# Editing a minibinder against an I42 family protease inhibitor

The target was a protease inhibitor I42 family protein from Chishuiella sp.

Target sequence: MKKVLLTLGIGAMISSCATNQKNSNTINLDDVKTEKTIHLNNGEEVDFTITTNPTTGYDWTTTVPNDCNVAIVNEAITSDNKTGAIGAPSKKTYKIKANKNGECIIRFDYKRSWEDTVENTKQIKFIVK

Starting binder sequence: DNYDIDGIKVFVRPLIDKNGEERYIYIVMYEDKGKTIEKAYNKKEAPTEELLKKIVEEFKKRQ

A model of the two together, with the target as the first chain:
Amino acid sequence: MKKVLLTLGIGAMISSCATNQKNSNTINLDDVKTEKTIHLNNGEEVDFTITTNPTTGYDWTTTVPNDCNVAIVNEAITSDNKTGAIGAPSKKTYKIKANKNGECIIRFDYKRSWEDTVENTKQIKFIVK
Amino acid sequence: DNYDIDGIKVFVRPLIDKNGEERYIYIVMYEDKGKTIEKAYNKKEAPTEELLKKIVEEFKKRQ
Repeated sequence: MKKVLLTLGIGAMISSCATNQKNSNTINLDDVKTEKTIHLNNGEEVDFTITTNPTTGYDWTTTVPNDCNVAIVNEAITSDNKTGAIGAPSKKTYKIKANKNGECIIRFDYKRSWEDTVENTKQIKFIVK
Repeated sequence: DNYDIDGIKVFVRPLIDKNGEERYIYIVMYEDKGKTIEKAYNKKEAPTEELLKKIVEEFKKRQ
């Protein structure tokens, strides 16, 4: 009645963890509900991705404090939908560079640029050492 | 509606904003190394040939 289940599942779990670590420098902001803290080394770059919907007039806008220790050095919207179908999601990619030690919060607001209403907000705190 | 200005595709999507006013979203799509790059412009004006050319000109200057 004493049976120790010795399974080979250990190897599969290790492989899964290794795969997840290969994507640690690209962060999907869709997984962030309201806020997230990101740790970077000085001089490090990281990519953020987020879903956007420009065909409806909505996009993410950023508020960057004047003395912020990180910079958004590139942003672009790409689409797998070559037809421009209304409501089809697009992917926005940000490239972030840590320029100096310190802390900064960048706010991402989802809105139409000509309307005051903000539909969603995410705050990313960067800690650079 | 779909337009082709100087080989650049422009899609126009009308909408009514929260104030009940008409807006037109001009979506410029550009192929770059197998990726479709997308840029959106919002205007109060409906499409005309002159407006489409101005939007494409602005897009080209930012490339």

Every structure and effect on binding here came from a computational model's assessment of the interface, and none was measured.

## Step 1: Ile37Asp

Binder Ile37, on strand 4, only grazed target Ile77 and Thr78. As long as Ile37Asp was included, the binder was predicted to fall far short of its parent, the starting design. No reliable complex emerged, perhaps because aspartate is charged and suits strands poorly.

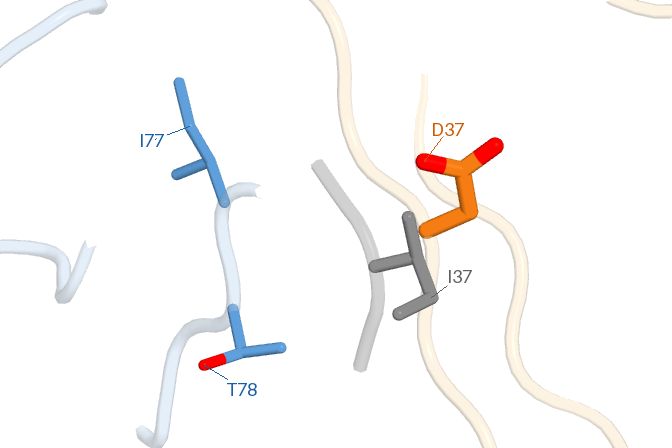
Ile37Asp overlaid on the parent's pose, with the old side chain gray, the new one orange and target Ile77 and Thr78 blue. The close-ups each come from a single predicted structure, whose polar contacts are dashed; a bond that most other predictions lack is treated as absent in the text.

## Step 2: Arg13Lys and Glu38Ala

Binder Arg13 rested on target Thr55 and Ile86. Binder Glu38 lay against target Ile77, paired with its backbone and hydrogen-bonded to target Ser90. With both edits, the modelled binder appeared to bind less tightly.

The pose shifted, and despite new contacts elsewhere, Lys13 kept only Thr55 and Ala38 only the backbone bond. Either loss could have been responsible.

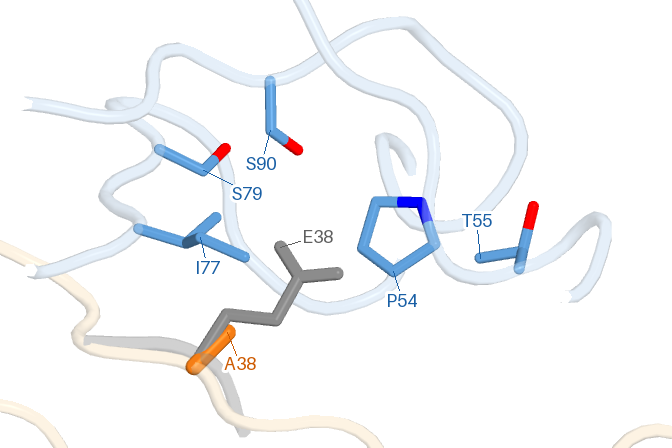
Glu38Ala near target Ile77, Ser79 and Ser90.

## Step 3: Ile25Ser, Ile27Gln and Ile37Leu

Binder Ile25 touched target Gly57 and Trp114, binder Ile27 met target Thr55, and binder Ile37 brushed target Ile77 and Thr78. Together, these edits strongly disfavored predicted binding. The binder could not be placed confidently, possibly because two polar residues had interrupted the hydrophobic face of strand 3.

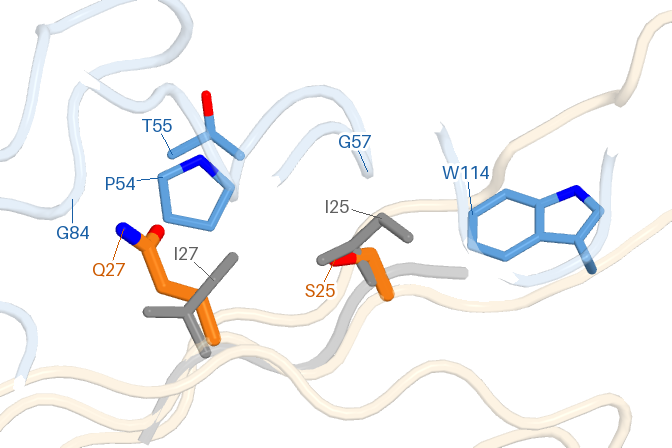
Ile25Ser and Ile27Gln near target Thr55, Gly57 and Trp114.

## Step 4: Glu38Asp

This edit removed one methylene from the binder side chain that reached target Ile77 and Ser90. Against the target, Glu38Asp made for a far worse predicted binder, with no dependable pose. The charge was unchanged, so the likely cost was in reach, nonpolar surface or strand preference.

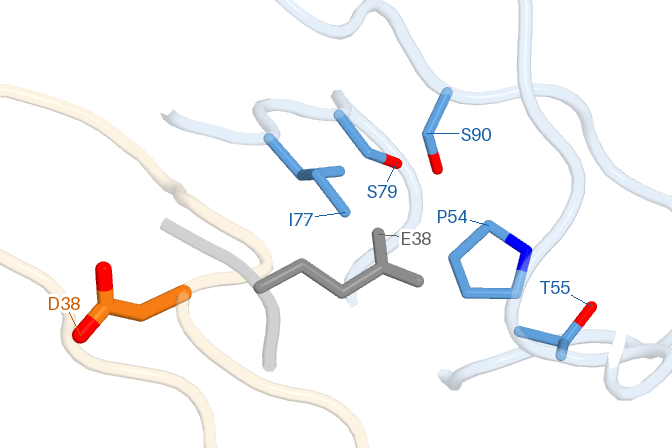
Glu38Asp beside target Ile77, Ser79 and Ser90.

## Step 5: Arg23Ser

Binder Arg23, on strand 3, lay against target Trp114. Carrying Arg23Ser, the binder was expected to underperform the parent badly. Its placement became uncertain. Arginine can lay its long, positively charged side chain across an aromatic ring, and serine probably offered no substitute.

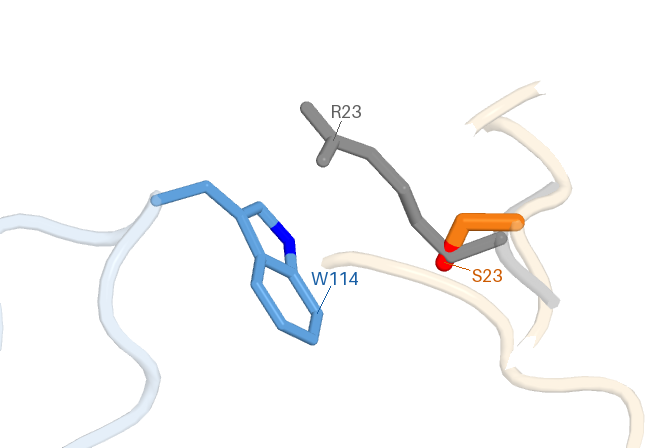
Arg23Ser overlaid on the parent's pose beside target Trp114.

## Step 6: Arg13Gln, Asp17Glu and Ile37Phe

Binder Arg13 contacted target Thr55 and Ile86, binder Asp17 hydrogen-bonded to target Trp114, and binder Ile37 skimmed target Ile77 and Thr78. With these edits, predicted binding appeared about as tight as before, and the parent was retained.

In a shifted pose, Phe37 settled against target Ala76 and Thr78. However, Gln13 lost Ile86, Glu17 scarcely reached Trp114, and binder Lys18 lost its backbone bond to target Glu115. Gains and losses may have cancelled.

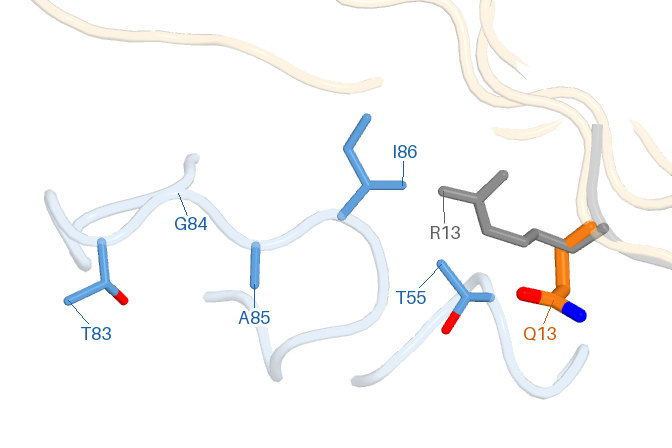
Arg13Gln near target Thr55 and Ile86.

## Step 7: Lys18Glu

Binder Lys18, in a loop, touched target Glu115 and Thr117 and formed a salt bridge with target Glu119. Reversing this charge strongly disfavored computed binding. Glu18 kept the backbone bond to Glu115 but lost the salt bridge and sat near the target's acidic Glu115 and Asp116, suggesting repulsion.

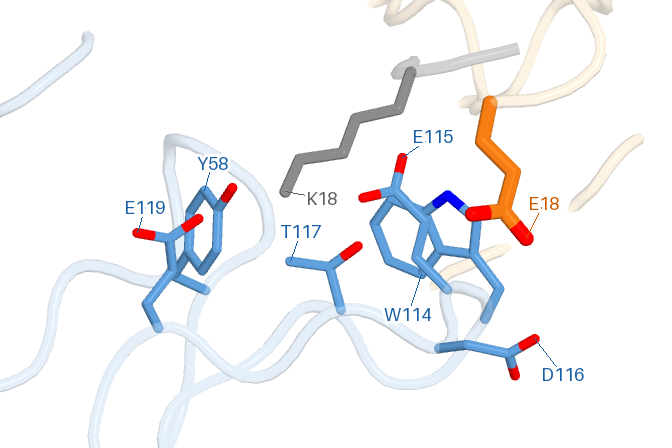
Lys18Glu among target Glu115, Asp116, Thr117 and Glu119.

## Step 8: Leu15Val, Ile27Met and Ile37Arg

Binder Leu15 nestled against target Thr56 and Arg112, binder Ile27 met target Thr55, and binder Ile37 grazed target Ile77 and Thr78. The combination made for a much worse binder in the prediction. Without a trustworthy pose, contacts could not explain the loss.

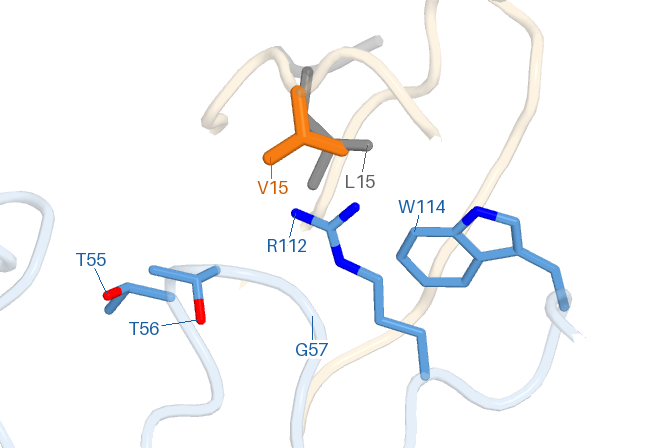
Leu15Val near target Thr56, Arg112 and Trp114.

## Step 9: Glu38Ser

Serine replaced binder Glu38, the partner of target Ile77 and Ser90. As long as Glu38Ser was present, the binder was predicted to trail far behind the parent. As with aspartate, no convincing complex formed, suggesting that short polar side chains covered Ile77 poorly.

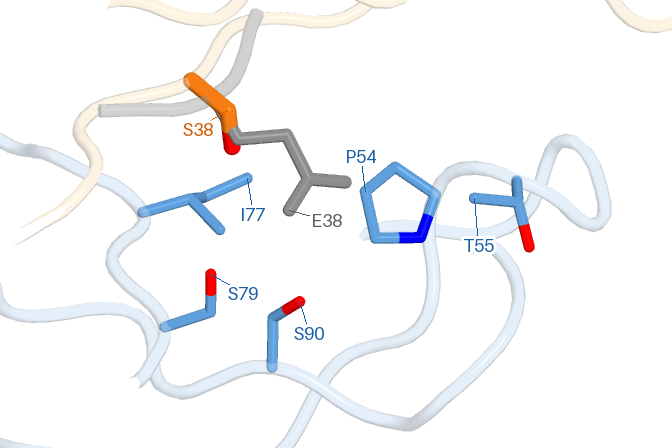
Glu38Ser beside target Ile77, Ser79 and Ser90.

## Step 10: Leu15Gln, Ile25Leu and Glu38Arg

Binder Leu15 touched target Thr56 and Arg112, binder Ile25 met target Gly57 and Trp114, and binder Glu38 engaged target Ile77 and Ser90. With all three edits, modelled binding appeared far weaker. The pose was unreliable, leaving the effects of polarity, branching and charge unresolved.

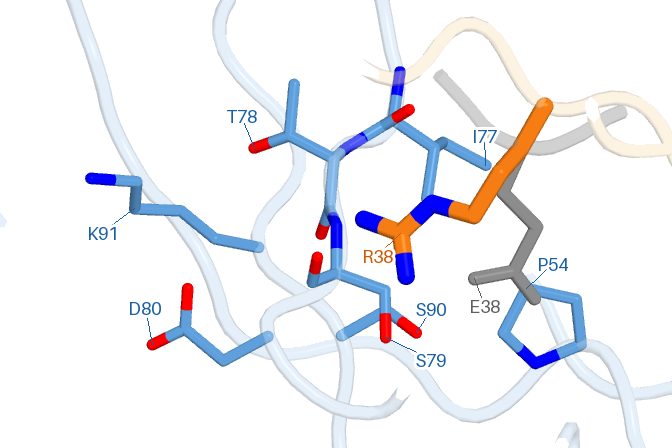
Glu38Arg overlaid on the parent's pose near target Ile77, Ser79 and Ser90.

## Step 11: Leu15Tyr

This edit put an aromatic ring where binder Leu15, on strand 2, met target Thr56 and Arg112. Leu15Tyr within the binding region heavily disfavored predicted binding. No clear arrangement emerged, perhaps because the rigid ring was too bulky for the space between the target's loops.

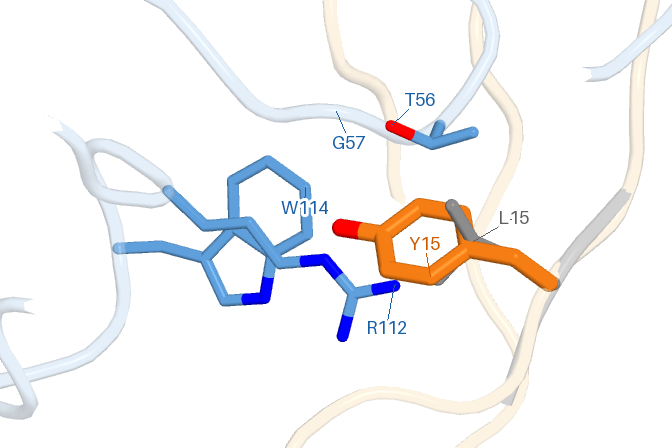
Leu15Tyr overlaid on the parent's pose near target Thr56, Arg112 and Trp114.

## Step 12: Arg13Asn and Ile25Val

Binder Arg13 lay on target Thr55 and Ile86, and binder Ile25 on target Gly57 and Trp114. Against the target, shortening both made for a better predicted binder, which became the parent.

Asn13 hydrogen-bonded to the backbone of Thr55, Val25 leaned on that same residue, and binder Ile27 gained target Pro54. The smaller pair probably fitted this helical turn more closely, although neither edit was tested alone.

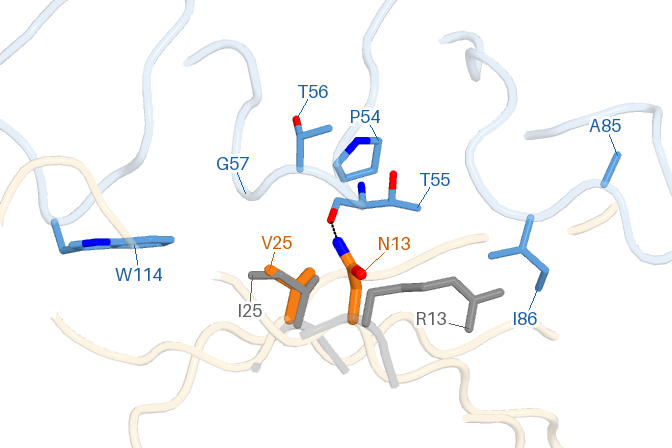
Ile25Val and Arg13Asn around target Pro54, Thr55 and Thr56.

## Step 13: Leu15Ile, Asp17Gln and Val25Thr

In the new parent, Leu15 touched target Thr56, Asp17 hydrogen-bonded to target Trp114, and Val25 met target Thr55. With these edits included, the binder was expected to underperform by a wide margin.

The pose moved. Ile15 added contact with Trp114, but Gln17 and Thr25 hardly reached the target, and binder Lys18 lost its hold on target Glu115 and Thr117. A looser grip on the Trp114 loop may have contributed, although similar losses had been tolerated in step 6.

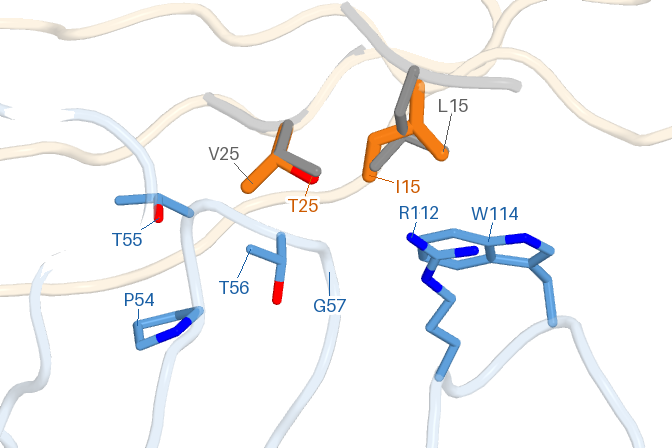
Leu15Ile and Val25Thr near target Thr55, Thr56 and Trp114, with the parent overlaid on the new pose.

## Step 14: Val25Ala, Glu38Arg and Asn42Glu

Binder Val25 contacted target Thr55, binder Glu38 engaged target Ile77, Ser79 and Ser90, and binder Asn42 touched target Trp114. With these edits, the modelled binder appeared to bind far less tightly. It lacked a credible pose, like the earlier Glu38Arg variant, but neither isolated the arginine.

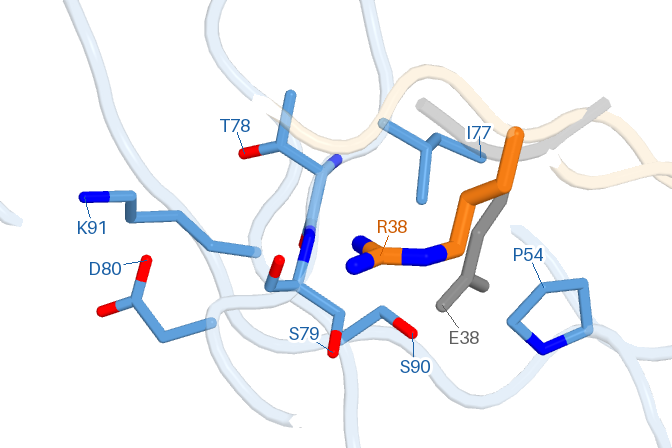
Glu38Arg overlaid on the parent's pose beside target Ile77, Ser79 and Ser90.

## Step 15: Ile37Phe

Binder Ile37 still made only glancing contact with target Ile77 and Thr78. On its own, Ile37Phe favored predicted binding and was carried forward. The ring lay against target Ala76 and Thr78, probably covering strand surface beyond isoleucine's reach. The companion edits in step 6 may have masked this benefit.

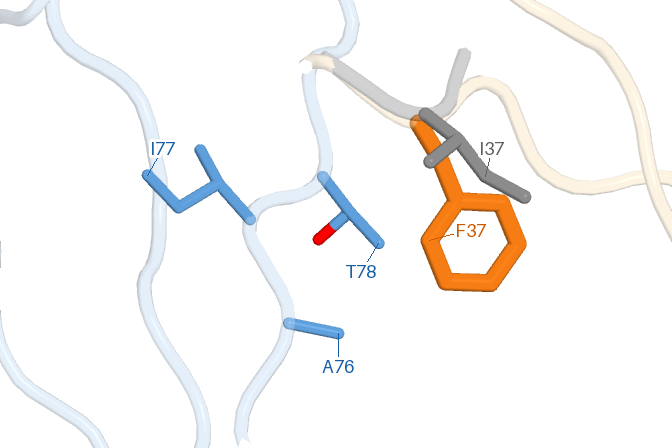
Ile37Phe beside target Ala76, Ile77 and Thr78.

## Step 16: Phe11Tyr, Glu38Leu and Ala40Pro

Binder Phe11 touched target Gly84, and binder Ala40 just reached target Pro54. Binder Glu38 lay along target Ile77 and Ser79, hydrogen-bonding to the latter and to Ser90. The three edits made for a better predicted binder, which became the parent.

Tyr11 met target Thr55 and Ile86, and Pro40 fitted against both Pro54 and Ile77. Leu38 gave up the bonds to the serines but kept the packing and the backbone bond to Ile77. Glutamate's nonpolar stem may therefore have mattered more than its charge, although the gain could not be assigned to one edit.

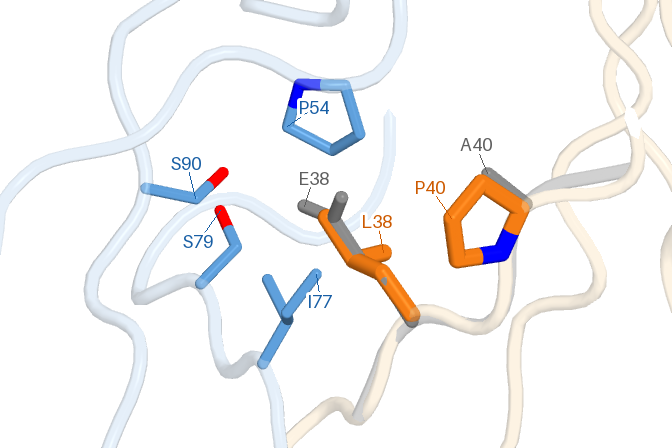
Glu38Leu and Ala40Pro near target Pro54, Ile77 and Ser79.

## Step 17: Leu38Ile

Binder Leu38 rested on target Ile77 and Ser79. Carrying Leu38Ile, the binder was predicted to track the parent closely, and leucine stayed. Ile38 lost Ser79, and binder Tyr11 lost target Thr55, but the surviving packing and backbone bond with Ile77 apparently sufficed.

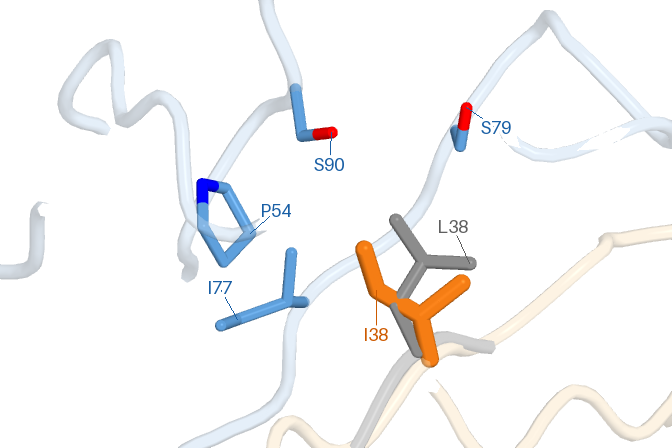
Leu38Ile beside target Ile77 and Ser79.

## Step 18: Leu38Met

Unbranched methionine replaced binder Leu38 against target Ile77 and Ser79. With Leu38Met, computed binding appeared about as tight, and the parent again stayed. Met38 reproduced leucine's contacts, suggesting that nonpolar bulk mattered more here than exact shape.

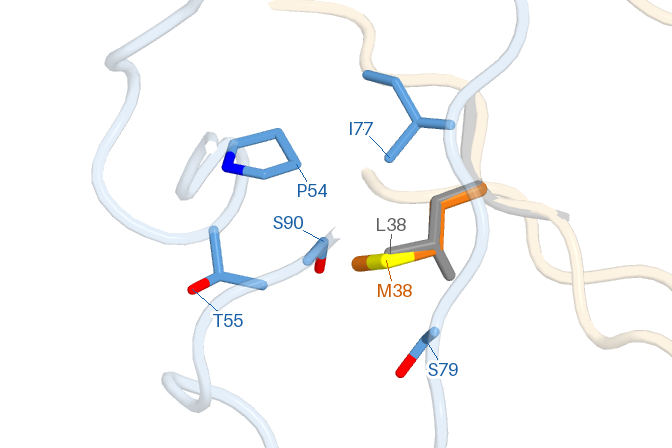
Leu38Met near target Ile77, Ser79 and Ser90.

## Step 19: Asn13His and Leu15Trp

Binder Asn13 hydrogen-bonded to the backbone of target Thr55, while binder Leu15 touched target Thr56 and Arg112. These edits within the binding region disfavored predicted binding and were not kept.

His13 bonded to the backbone of target Gly84, and Trp15 to that of Thr55, and both reached target Ile86. However, binder Tyr11 left Thr55 and Ile86, and binder Asp17 lost its hydrogen bond to target Trp114. The larger rings may have displaced more useful contacts than they added.

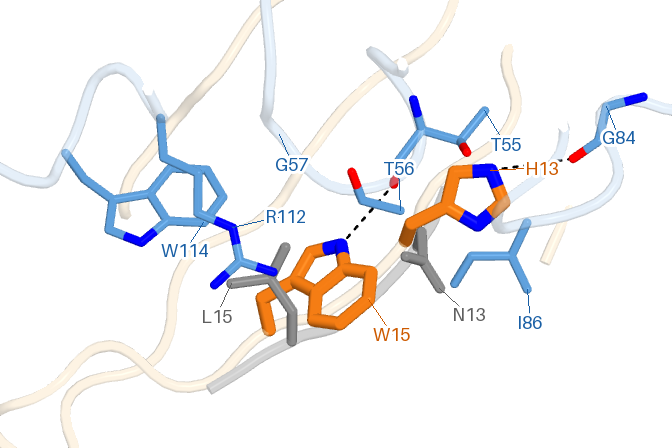
Leu15Trp and Asn13His among target Thr55, Gly84, Ile86 and Trp114.

## What the target wants from a binder

The best design came from step 16 and was predicted to bind far better than the start, with a confidently modelled interface. It carried Phe11Tyr, Arg13Asn, Ile25Val, Ile37Phe, Glu38Leu and Ala40Pro.

Final binder sequence: DNYDIDGIKVYVNPLIDKNGEERYVYIVMYEDKGKTFLKPYNKKEAPTEELLKKIVEEFKKRQ

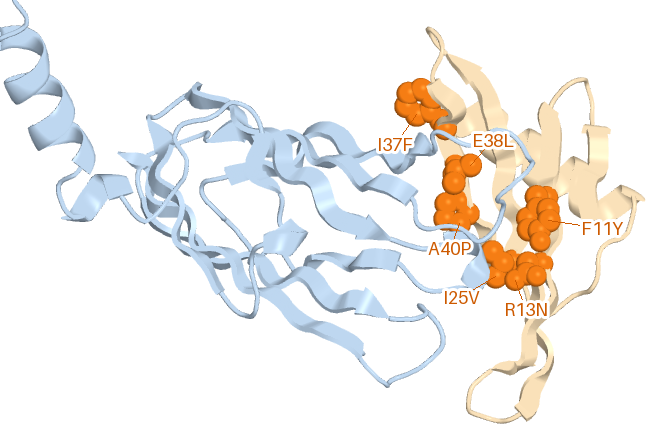
The final complex, with the target pale blue, the binder pale orange and side chains that differ from the start as orange spheres.

The predictions favored a binder strand whose positions 36 and 38 paired with the backbone of target Ser79 and Ile77. Along it, they preferred phenylalanine at 37 and accepted leucine, isoleucine or methionine about equally at 38.

Around target Pro54, Thr55 and Thr56, they favored nonpolar binder residues (Leu15, Val25, Ile27 and Pro40) alongside aromatic Tyr11 and hydrogen-bonding Asn13, although most of this evidence came from combined edits. At target Trp114, the favored designs kept binder Asp17, Arg23 and Asn42, with positive Lys18 facing the target's nearby acidic residues.

The predictions argued against aspartate at binder position 37, short polar side chains at 23 or 38, negative charge at 18 and, probably, large aromatic rings at 15.